Scientist: The starting design is a nanobody against an acyl carrier protein from an unclassified Candidatus Omnitrophota bacterium.

Target: MAVEQKVKEVLKKVLDIKESEIVPGAKLDESLGIDSTEMVEISVAIKKELGIPLKDNELKKSHSFNEIVAIIASKKPTGSSSHGLGCGCGH

Starting nanobody: QVQLQESGGGLVQAGGSLRLSCAASGRTFDIITMGWFRQAPGKEREFVAAVNWRDGTLYNADSVKGRFTISRDNAKNTVSLQMNSLKPEDTAVYYCAARVRDLVTGRRYLYWGQGTQVTVSS

In silico complex, binder last:
């Protein structure tokens, strides 16, 4: 399951919301009315469900869904080179 | 309106165990998540553990993983926190928290218990 879809599933179950309530570019606190407590719960759930390291305060309620996905994508030990900078010399 | 009642705190020696309970009461709500936060003197409130009511998934802070076990009793809208291998740094006021959906308004609300003191002596 892609990072984006996993983050959606966590938000849906932790907040008890429908996917349609997620506005990808809007800040979570403004669009979903979440508080810092819920953001902590979301962060812990993401860490568990995705198996990734997250630092304290790395995800904030002032982030949007898109920003959260980007932060998480930067942390996963992905098989990809950084964003289009892959070396073409090996294949 | 929802009320949360905590119990089970107290004084215990390091290495010991305590069990906290929290019961949610009120009318016309469904629990979304329920769990525990704690606050030590001079520190910010921090997450300890929670249960998602939809699928029963359990979440724990790294600092308590393997030592604390959260569980629920659906018949009583109750969550319990079994705290084993307690350390002095676990000393804090433990707060029950519940995120609920109000079935009348459809809105989500966060409720807190009054807090229960846990003191771990060395």
């Amino acid at each position: 399951m892609a990072v984006e879809q996993k983050v959606k599933e966590v938000l849906k179950k932790v907040l008890d919301i429908k996917e349609s309530e997620i506005v990808p570019g809007a800040k979570l606190d403004e669009s979903l009315g979440i508080d810092s407590t819920e953001m902590v719960e979301i962060s812990v759930a993401i860490k568990k469900e995705l198996g990734i390291p997250l630092k304290d305060n790395e995800l904030k309620k002032s982030h949007s869904f898109n920003e959260i996905v980007a932060i998480i994508a930067s942390k996963k030990p992905t098989g990809s080179s950084s964003h289009g900078l892959g070396c073409g010399c090996g294949h | 309106q929802v009320q949360l009642q905590e119990s089970g705190g107290g004084l215990v020696q390091a290495g010991g165990s305590l069990r906290l309970s929290c019961a949610a009461s009120g009318r016309t709500f469904d629990i979304i998540t329920m769990g525990w936060f704690r606050q030590a003197p001079g520190k910010e409130r921090e997450f300890v553990a929670a249960v998602n009511w939809r699928d029963g998934t359990l979440y724990n802070a790294d600092s308590v993983k393997g030592r604390f076990t959260i569980s629920r009793d659906n018949a009583k809208n109750t969550v319990s926190l079994q705290m084993n291998s307690l350390k002095p740094e676990d000393t804090a006021v433990y707060y029950c928290a519940a995120r609920v959906r109000d079935l009348v308004t459809g809105r989500r609300y966060l409720y807190w218990g009054q807090g229960t003191q846990v003191t771990v002596s060395s």

How does it sit?

Colleague: All structures and binding effects here are computed, not measured. Numbering is sequential along each chain, not by an antibody scheme. CDR2 lies across target K13 and the helix bearing V44, A45, K48 and E49. CDR3 arginines meet the target's acidic D16, D35 and E38, while framework residues cover target T37, V40 and V44. This design is our first incumbent, the best so far, which each step modifies and is compared with.

Scientist: Take T33→G, D55→Y and R99→Y. Binder T33 hydrogen-bonds to target E41, D55 pairs with target K13, and R99 with target D35 and E38. How would you classify the variant?

Colleague: Strongly affinity-reducing, by prediction. No reliable binding arrangement emerges. Losing several polar contacts at once may explain it, but no single change can be blamed.

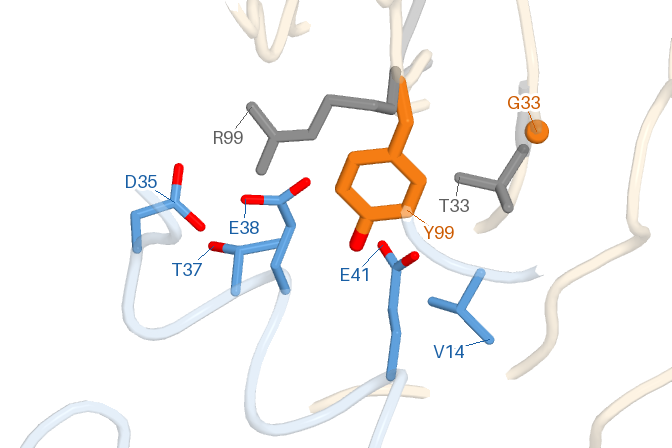
R99→Y and T33→G on the earlier pose near target D35, E38 and E41, with old side chains gray, new ones orange and target residues blue. Here and below, any dashes link polar atoms that lie close in one sampled model; the text counts only contacts that most of the models share.

Scientist: What is the expected effect of I32→V, T57→M and R99→W? Binder I32 rests against target D16, T57 touches target K13 and K48, and R99 holds those same acids.

Colleague: Expected to diminish binding sharply, with no convincing complex. Tryptophan cannot replace arginine's charge, though the other changes may contribute.

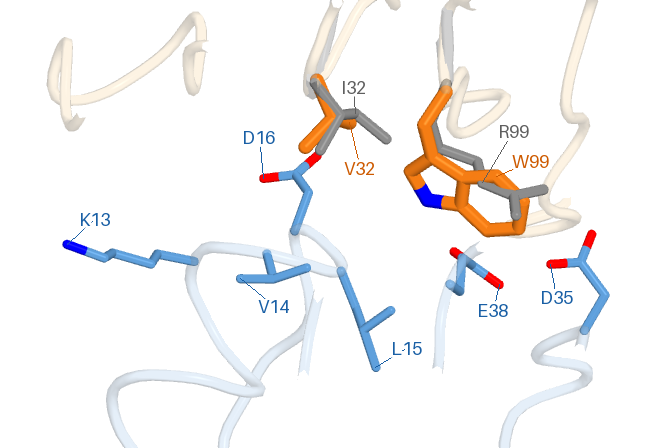
R99→W and I32→V on the earlier pose, near target D16, D35 and E38.

Scientist: Do T33→S, T57→Y and L58→T make a better or worse binder? T33 bonds to target E41, T57 bonds to target K13, and L58 grazes target K48.

Colleague: A better binder, as modelled, and the new incumbent. Y57 lies against target K13, K48 and E49, hydrogen-bonding to E49, and T58's backbone bonds to K48. S33 lets go of target E41, which binder Y59 and R99 pick up. The ring plausibly suits the long lysine stems, but the three changes share the credit.

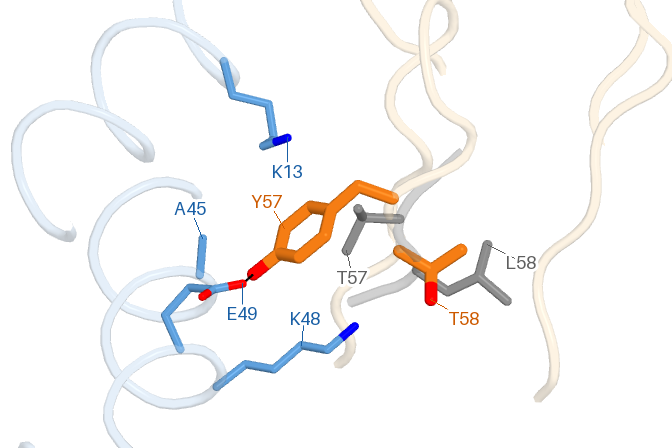
T57→Y and L58→T beside target K13, K48 and E49.

Scientist: Classify Y57→Q with R108→A. Y57 has those new contacts, and R108 touches target L15, bonds to the L32 backbone and pairs with E38.

Colleague: Predicted to be strongly affinity-reducing. Q57 manages only a hydrogen bond to target K48, A108 holds nothing steadily, and binder Y59 and R99 lose target E41. Probably two anchors weaken together.

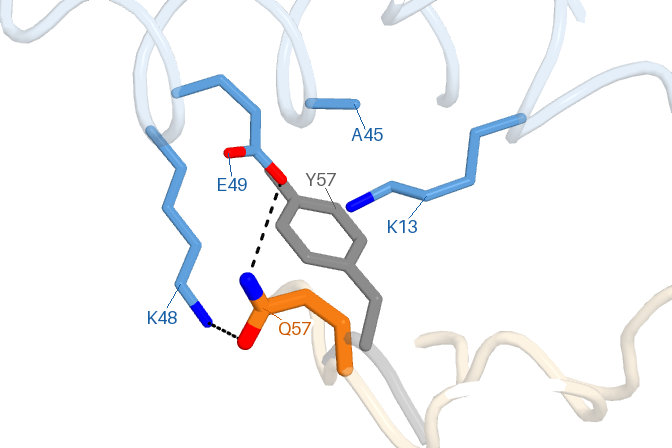
Y57→Q near target K13, K48 and E49.

Scientist: What should R54→K do? That CDR2 arginine forms a salt bridge with target D16.

Colleague: It is expected to have essentially no effect, so the incumbent stays. The lysine only brushes D16, suggesting that bridge contributes little.

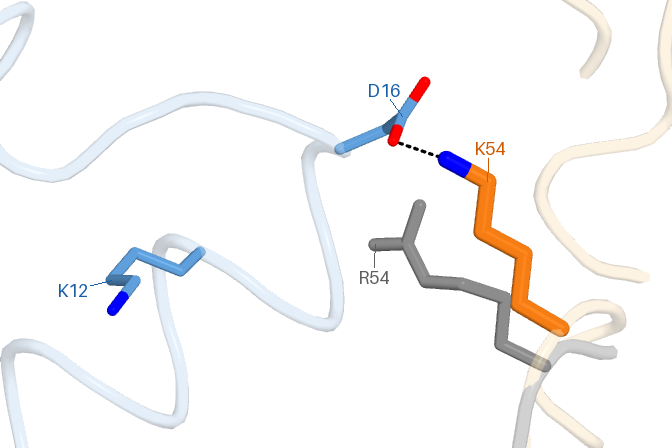
R54→K near target K12 and D16.

Scientist: Better or worse with Y57→R and Y59→F? Y57 spans target K13, K48 and E49, while Y59 lies on target E41, V44 and A45 and bonds to E41.

Colleague: A much worse binder in the prediction, with no dependable placement. Phenylalanine lacks the bonding hydroxyl, and arginine brings positive charge toward target lysines. Either could matter.

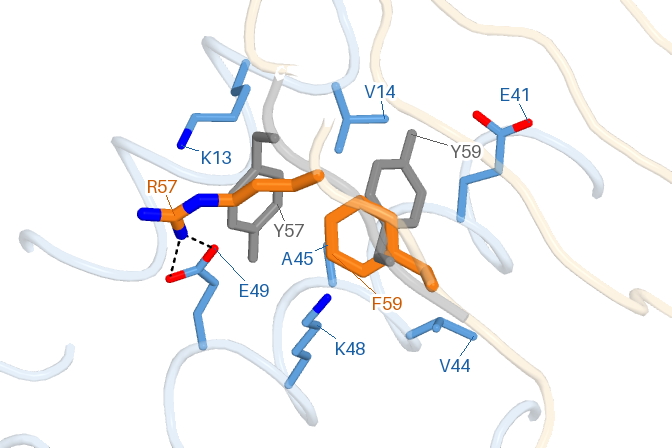
Y59→F and Y57→R among target K13, E41, V44, K48 and E49.

Scientist: How would you class Y57→K alone, replacing the ring between target K13, K48 and E49?

Colleague: Affinity-reducing, as computed. K57 makes a salt bridge with target E49 but sits close to the like-charged K13, and binder Y59 shifts off target E41. Repulsion and lost packing apparently outweigh the new bridge.

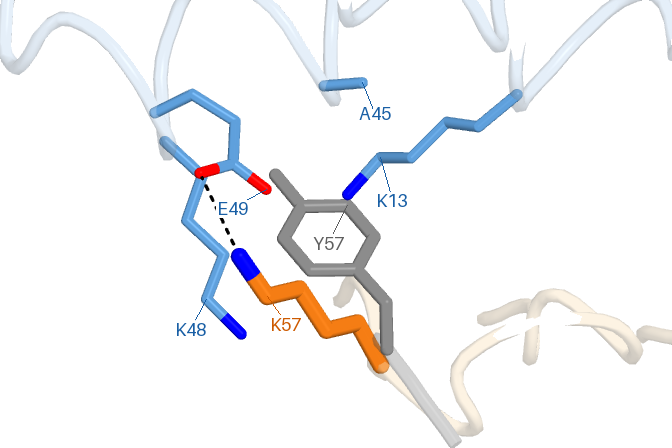
Y57→K beside target K13, K48 and E49.

Scientist: What do you expect from I32→F, R99→F and R108→K? I32 touches target D16, R99 pairs with target E38 and E41, and R108 contacts target L15, L32 and E38.

Colleague: Greatly diminished binding is expected, and no trustworthy complex forms. Altering both of the arginines on target E38 is a plausible cause, though the bulkier F32 could also interfere.

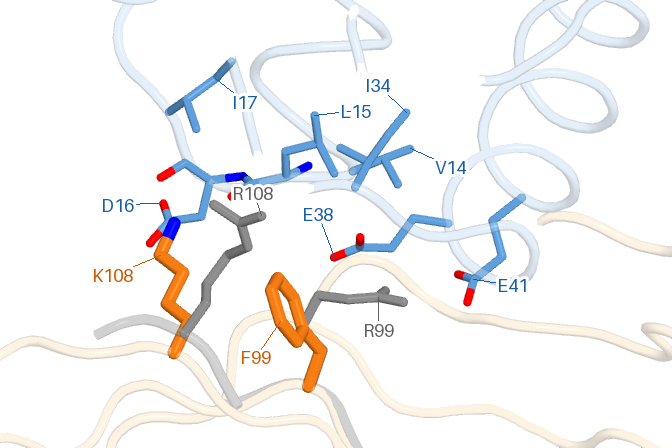
R108→K and R99→F on the earlier pose, near target L15, E38 and E41.

Scientist: Are R54→Y and R99→K better or worse? R54 bridges to target D16, and R99 to target E38 and E41.

Colleague: Neither; predicted binding stays comparable, and the incumbent stands. Y54 has no lasting contact, while K99 keeps both salt bridges and bonds to the target's V14 backbone. Positive charge at 99 seems to matter more than arginine itself.

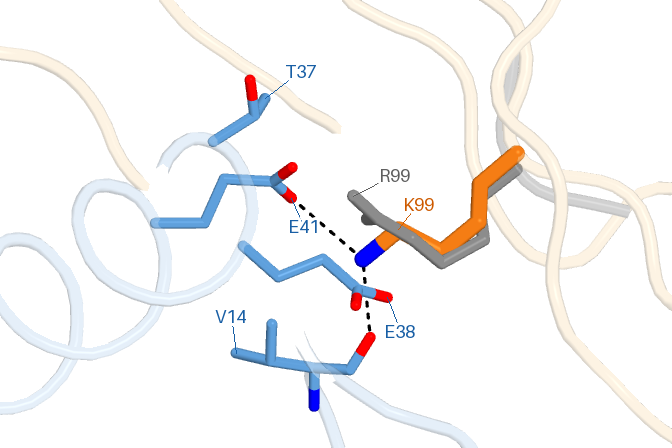
R99→K near target V14, E38 and E41.

Scientist: Classify D55→N. This CDR2 aspartate has a salt bridge with target K13.

Colleague: Affinity-enhancing, by prediction, so it becomes the incumbent. N55 hydrogen-bonds to the K13 backbone instead. Binder N52, Y57 and Y59 all gain contact with target V14, although a few packing contacts elsewhere lapse. An amide can donate a hydrogen bond where aspartate cannot, which may settle the loop more snugly.

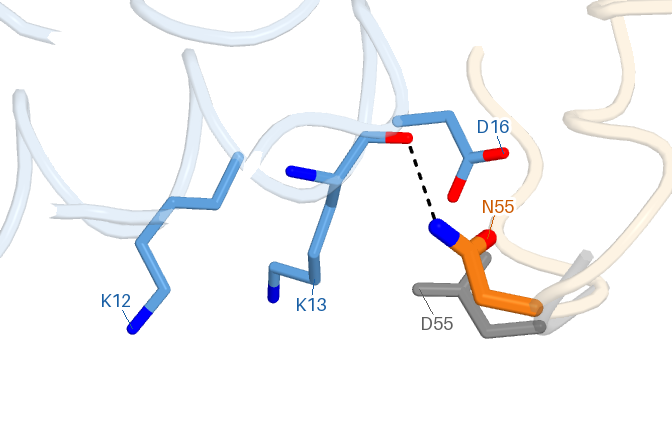
D55→N near target K12, K13 and D16, with the old binder laid onto the new pose.

Scientist: What effect is expected from Y59→K, R99→Y and R101→K? Y59 covers target V14, E41, V44 and A45, R99 pairs with target D35, E38 and E41, and R101 skims target L15 and D16.

Colleague: Binding is expected to fall steeply, with no credible fit. The ring and the charge that share target E41 are both replaced, which is the likeliest explanation.

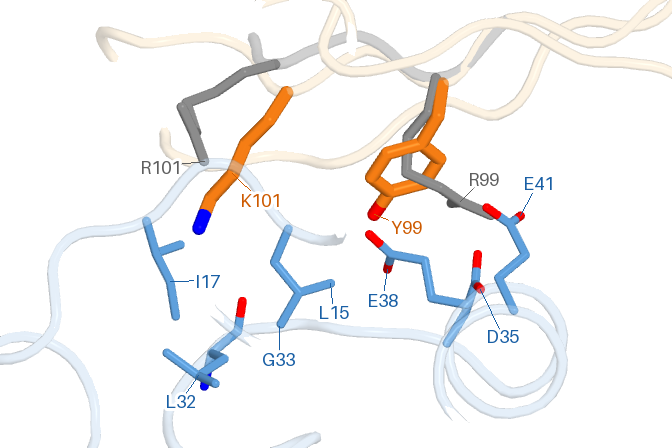
R99→Y and R101→K on the earlier pose, near target L15, D35, E38 and E41.

Scientist: Do N52→S and V104→Y give a better or worse binder? N52 bonds to the target backbone at K13 and V14, while V104 in CDR3 has no steady partner.

Colleague: A better one, as modelled, and both changes enter the incumbent. S52 keeps only the K13 bond, Y104 also lacks a partner, and binder R101 gains a salt bridge with target E21. That bridge may help, but the changed residues' own contacts don't explain the gain.

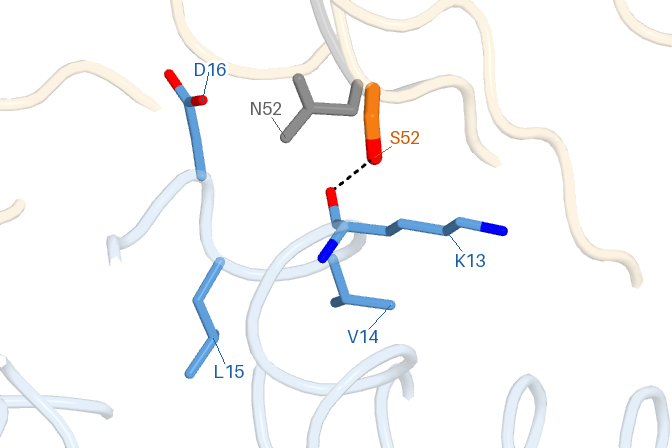
N52→S beside target K13 and V14.

Scientist: Classify A50→K, N55→D and R108→L. Binder A50 just reaches target E41, N55 bonds to the target's K13 backbone, and R108 touches target L15 and I34 and pairs with E38.

Colleague: Predicted to be strongly affinity-reducing, leaving the placement uncertain. This undoes the favorable amide, removes a salt bridge and puts a long side chain where there may be little room. Their effects can't be separated.

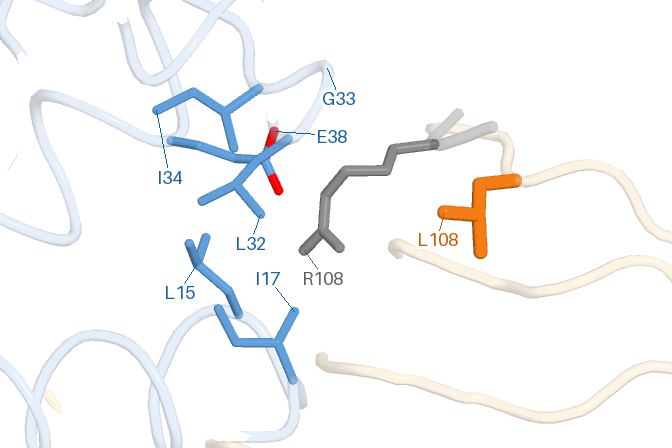
R108→L on the earlier pose, near target L15, I34 and E38.

Scientist: What should Y59→P with R99→Y do? Y59 sits on target V14, E41, V44 and A45, and R99 holds target D35, E38 and E41.

Colleague: They are expected to diminish binding severely, and no clear arrangement results. Proline offers little packing surface and may distort the strand, while tyrosine leaves the acids without that positive partner.

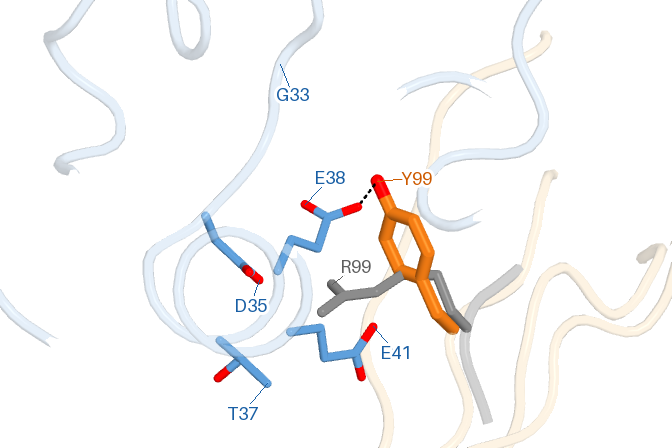
R99→Y near target D35, E38 and E41.

Scientist: Is Y57→R alone better or worse? The tyrosine now lies against target K13, V14, A45 and E49, bonding to E49.

Colleague: A far worse binder, as computed, with no reliable complex. As with lysine, the likely trouble is positive charge near target K13 combined with loss of the ring.

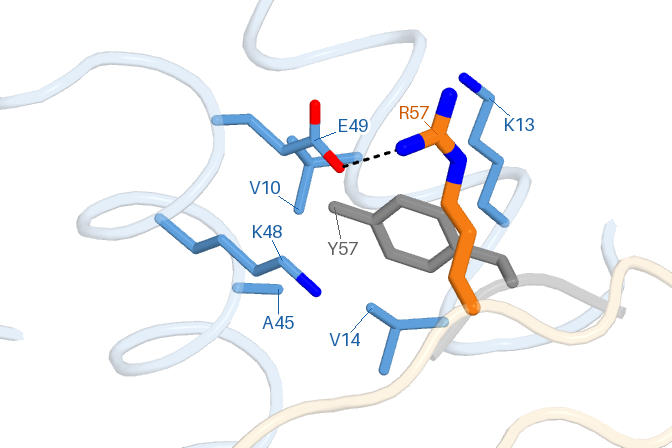
Y57→R among target K13, V14, K48 and E49.

Scientist: How would you class D30→N, N55→D and Y57→T? D30 in CDR1 has no steady contact, N55 bonds to the target's K13 backbone, and Y57 covers target K13, V14, A45 and E49.

Colleague: Strongly affinity-reducing, by prediction. N30 stays free, D55 regains its salt bridge with target K13, and T57 bonds to K13. However, binder S52 loses its backbone bond and Y59 leaves target V14 and its bond to E41. The two reversions probably undo the closer CDR2 fit.

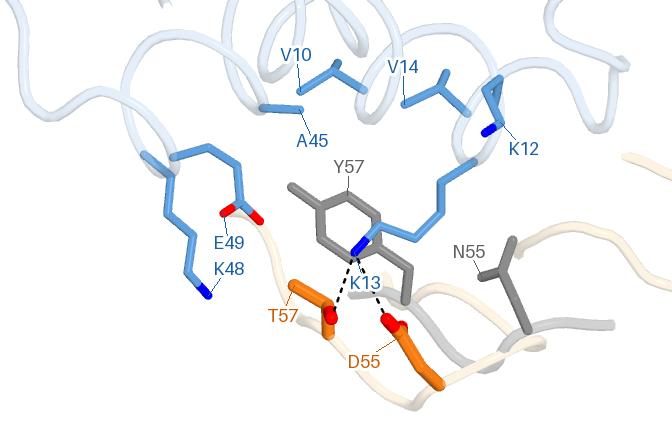
Y57→T and N55→D near target K13, V14 and E49.

Scientist: Which design comes out best overall?

Colleague: The one carrying T33→S, N52→S, D55→N, T57→Y, L58→T and V104→Y. It is predicted to bind far better than the start, with a confidently modelled interface.

Final nanobody: QVQLQESGGGLVQAGGSLRLSCAASGRTFDIISMGWFRQAPGKEREFVAAVSWRNGYTYNADSVKGRFTISRDNAKNTVSLQMNSLKPEDTAVYYCAARVRDLYTGRRYLYWGQGTQVTVSS

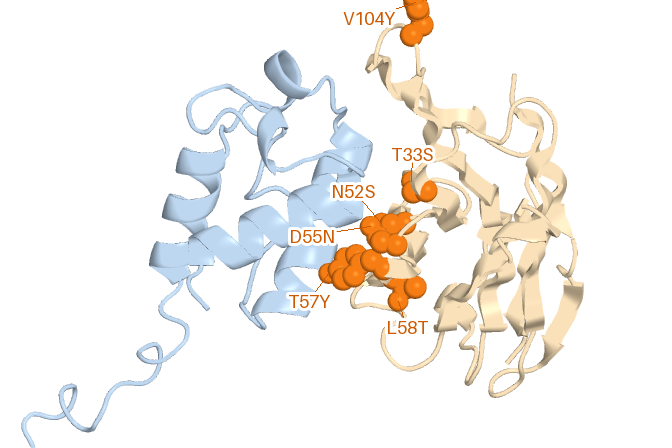
The final complex, target pale blue and binder pale orange, with side chains that differ from the start as orange spheres.

Scientist: So what does this target want?

Colleague: The predictions favor tyrosines at binder 57 and 59, covering target V14 and A45 and hydrogen-bonding to E49 and E41 respectively. At 55 they favor a neutral amide bonding to the target's K13 backbone. They also favor positive charge facing the acidic patch of target D35, E38 and E41: arginine or lysine at 99, and arginine at 108. The evidence for 59, 99 and 108 comes only from combined changes. Binder F37, F47 and L110 supply packing on target T37 and V44, and D62 pairs with target K47, though none is varied here. Position 54 looks tolerant.

The predictions argue against positive charge at 57, aspartate at 55, aromatic residues at 99, and stripping the tyrosine from 59 or the arginine from 108.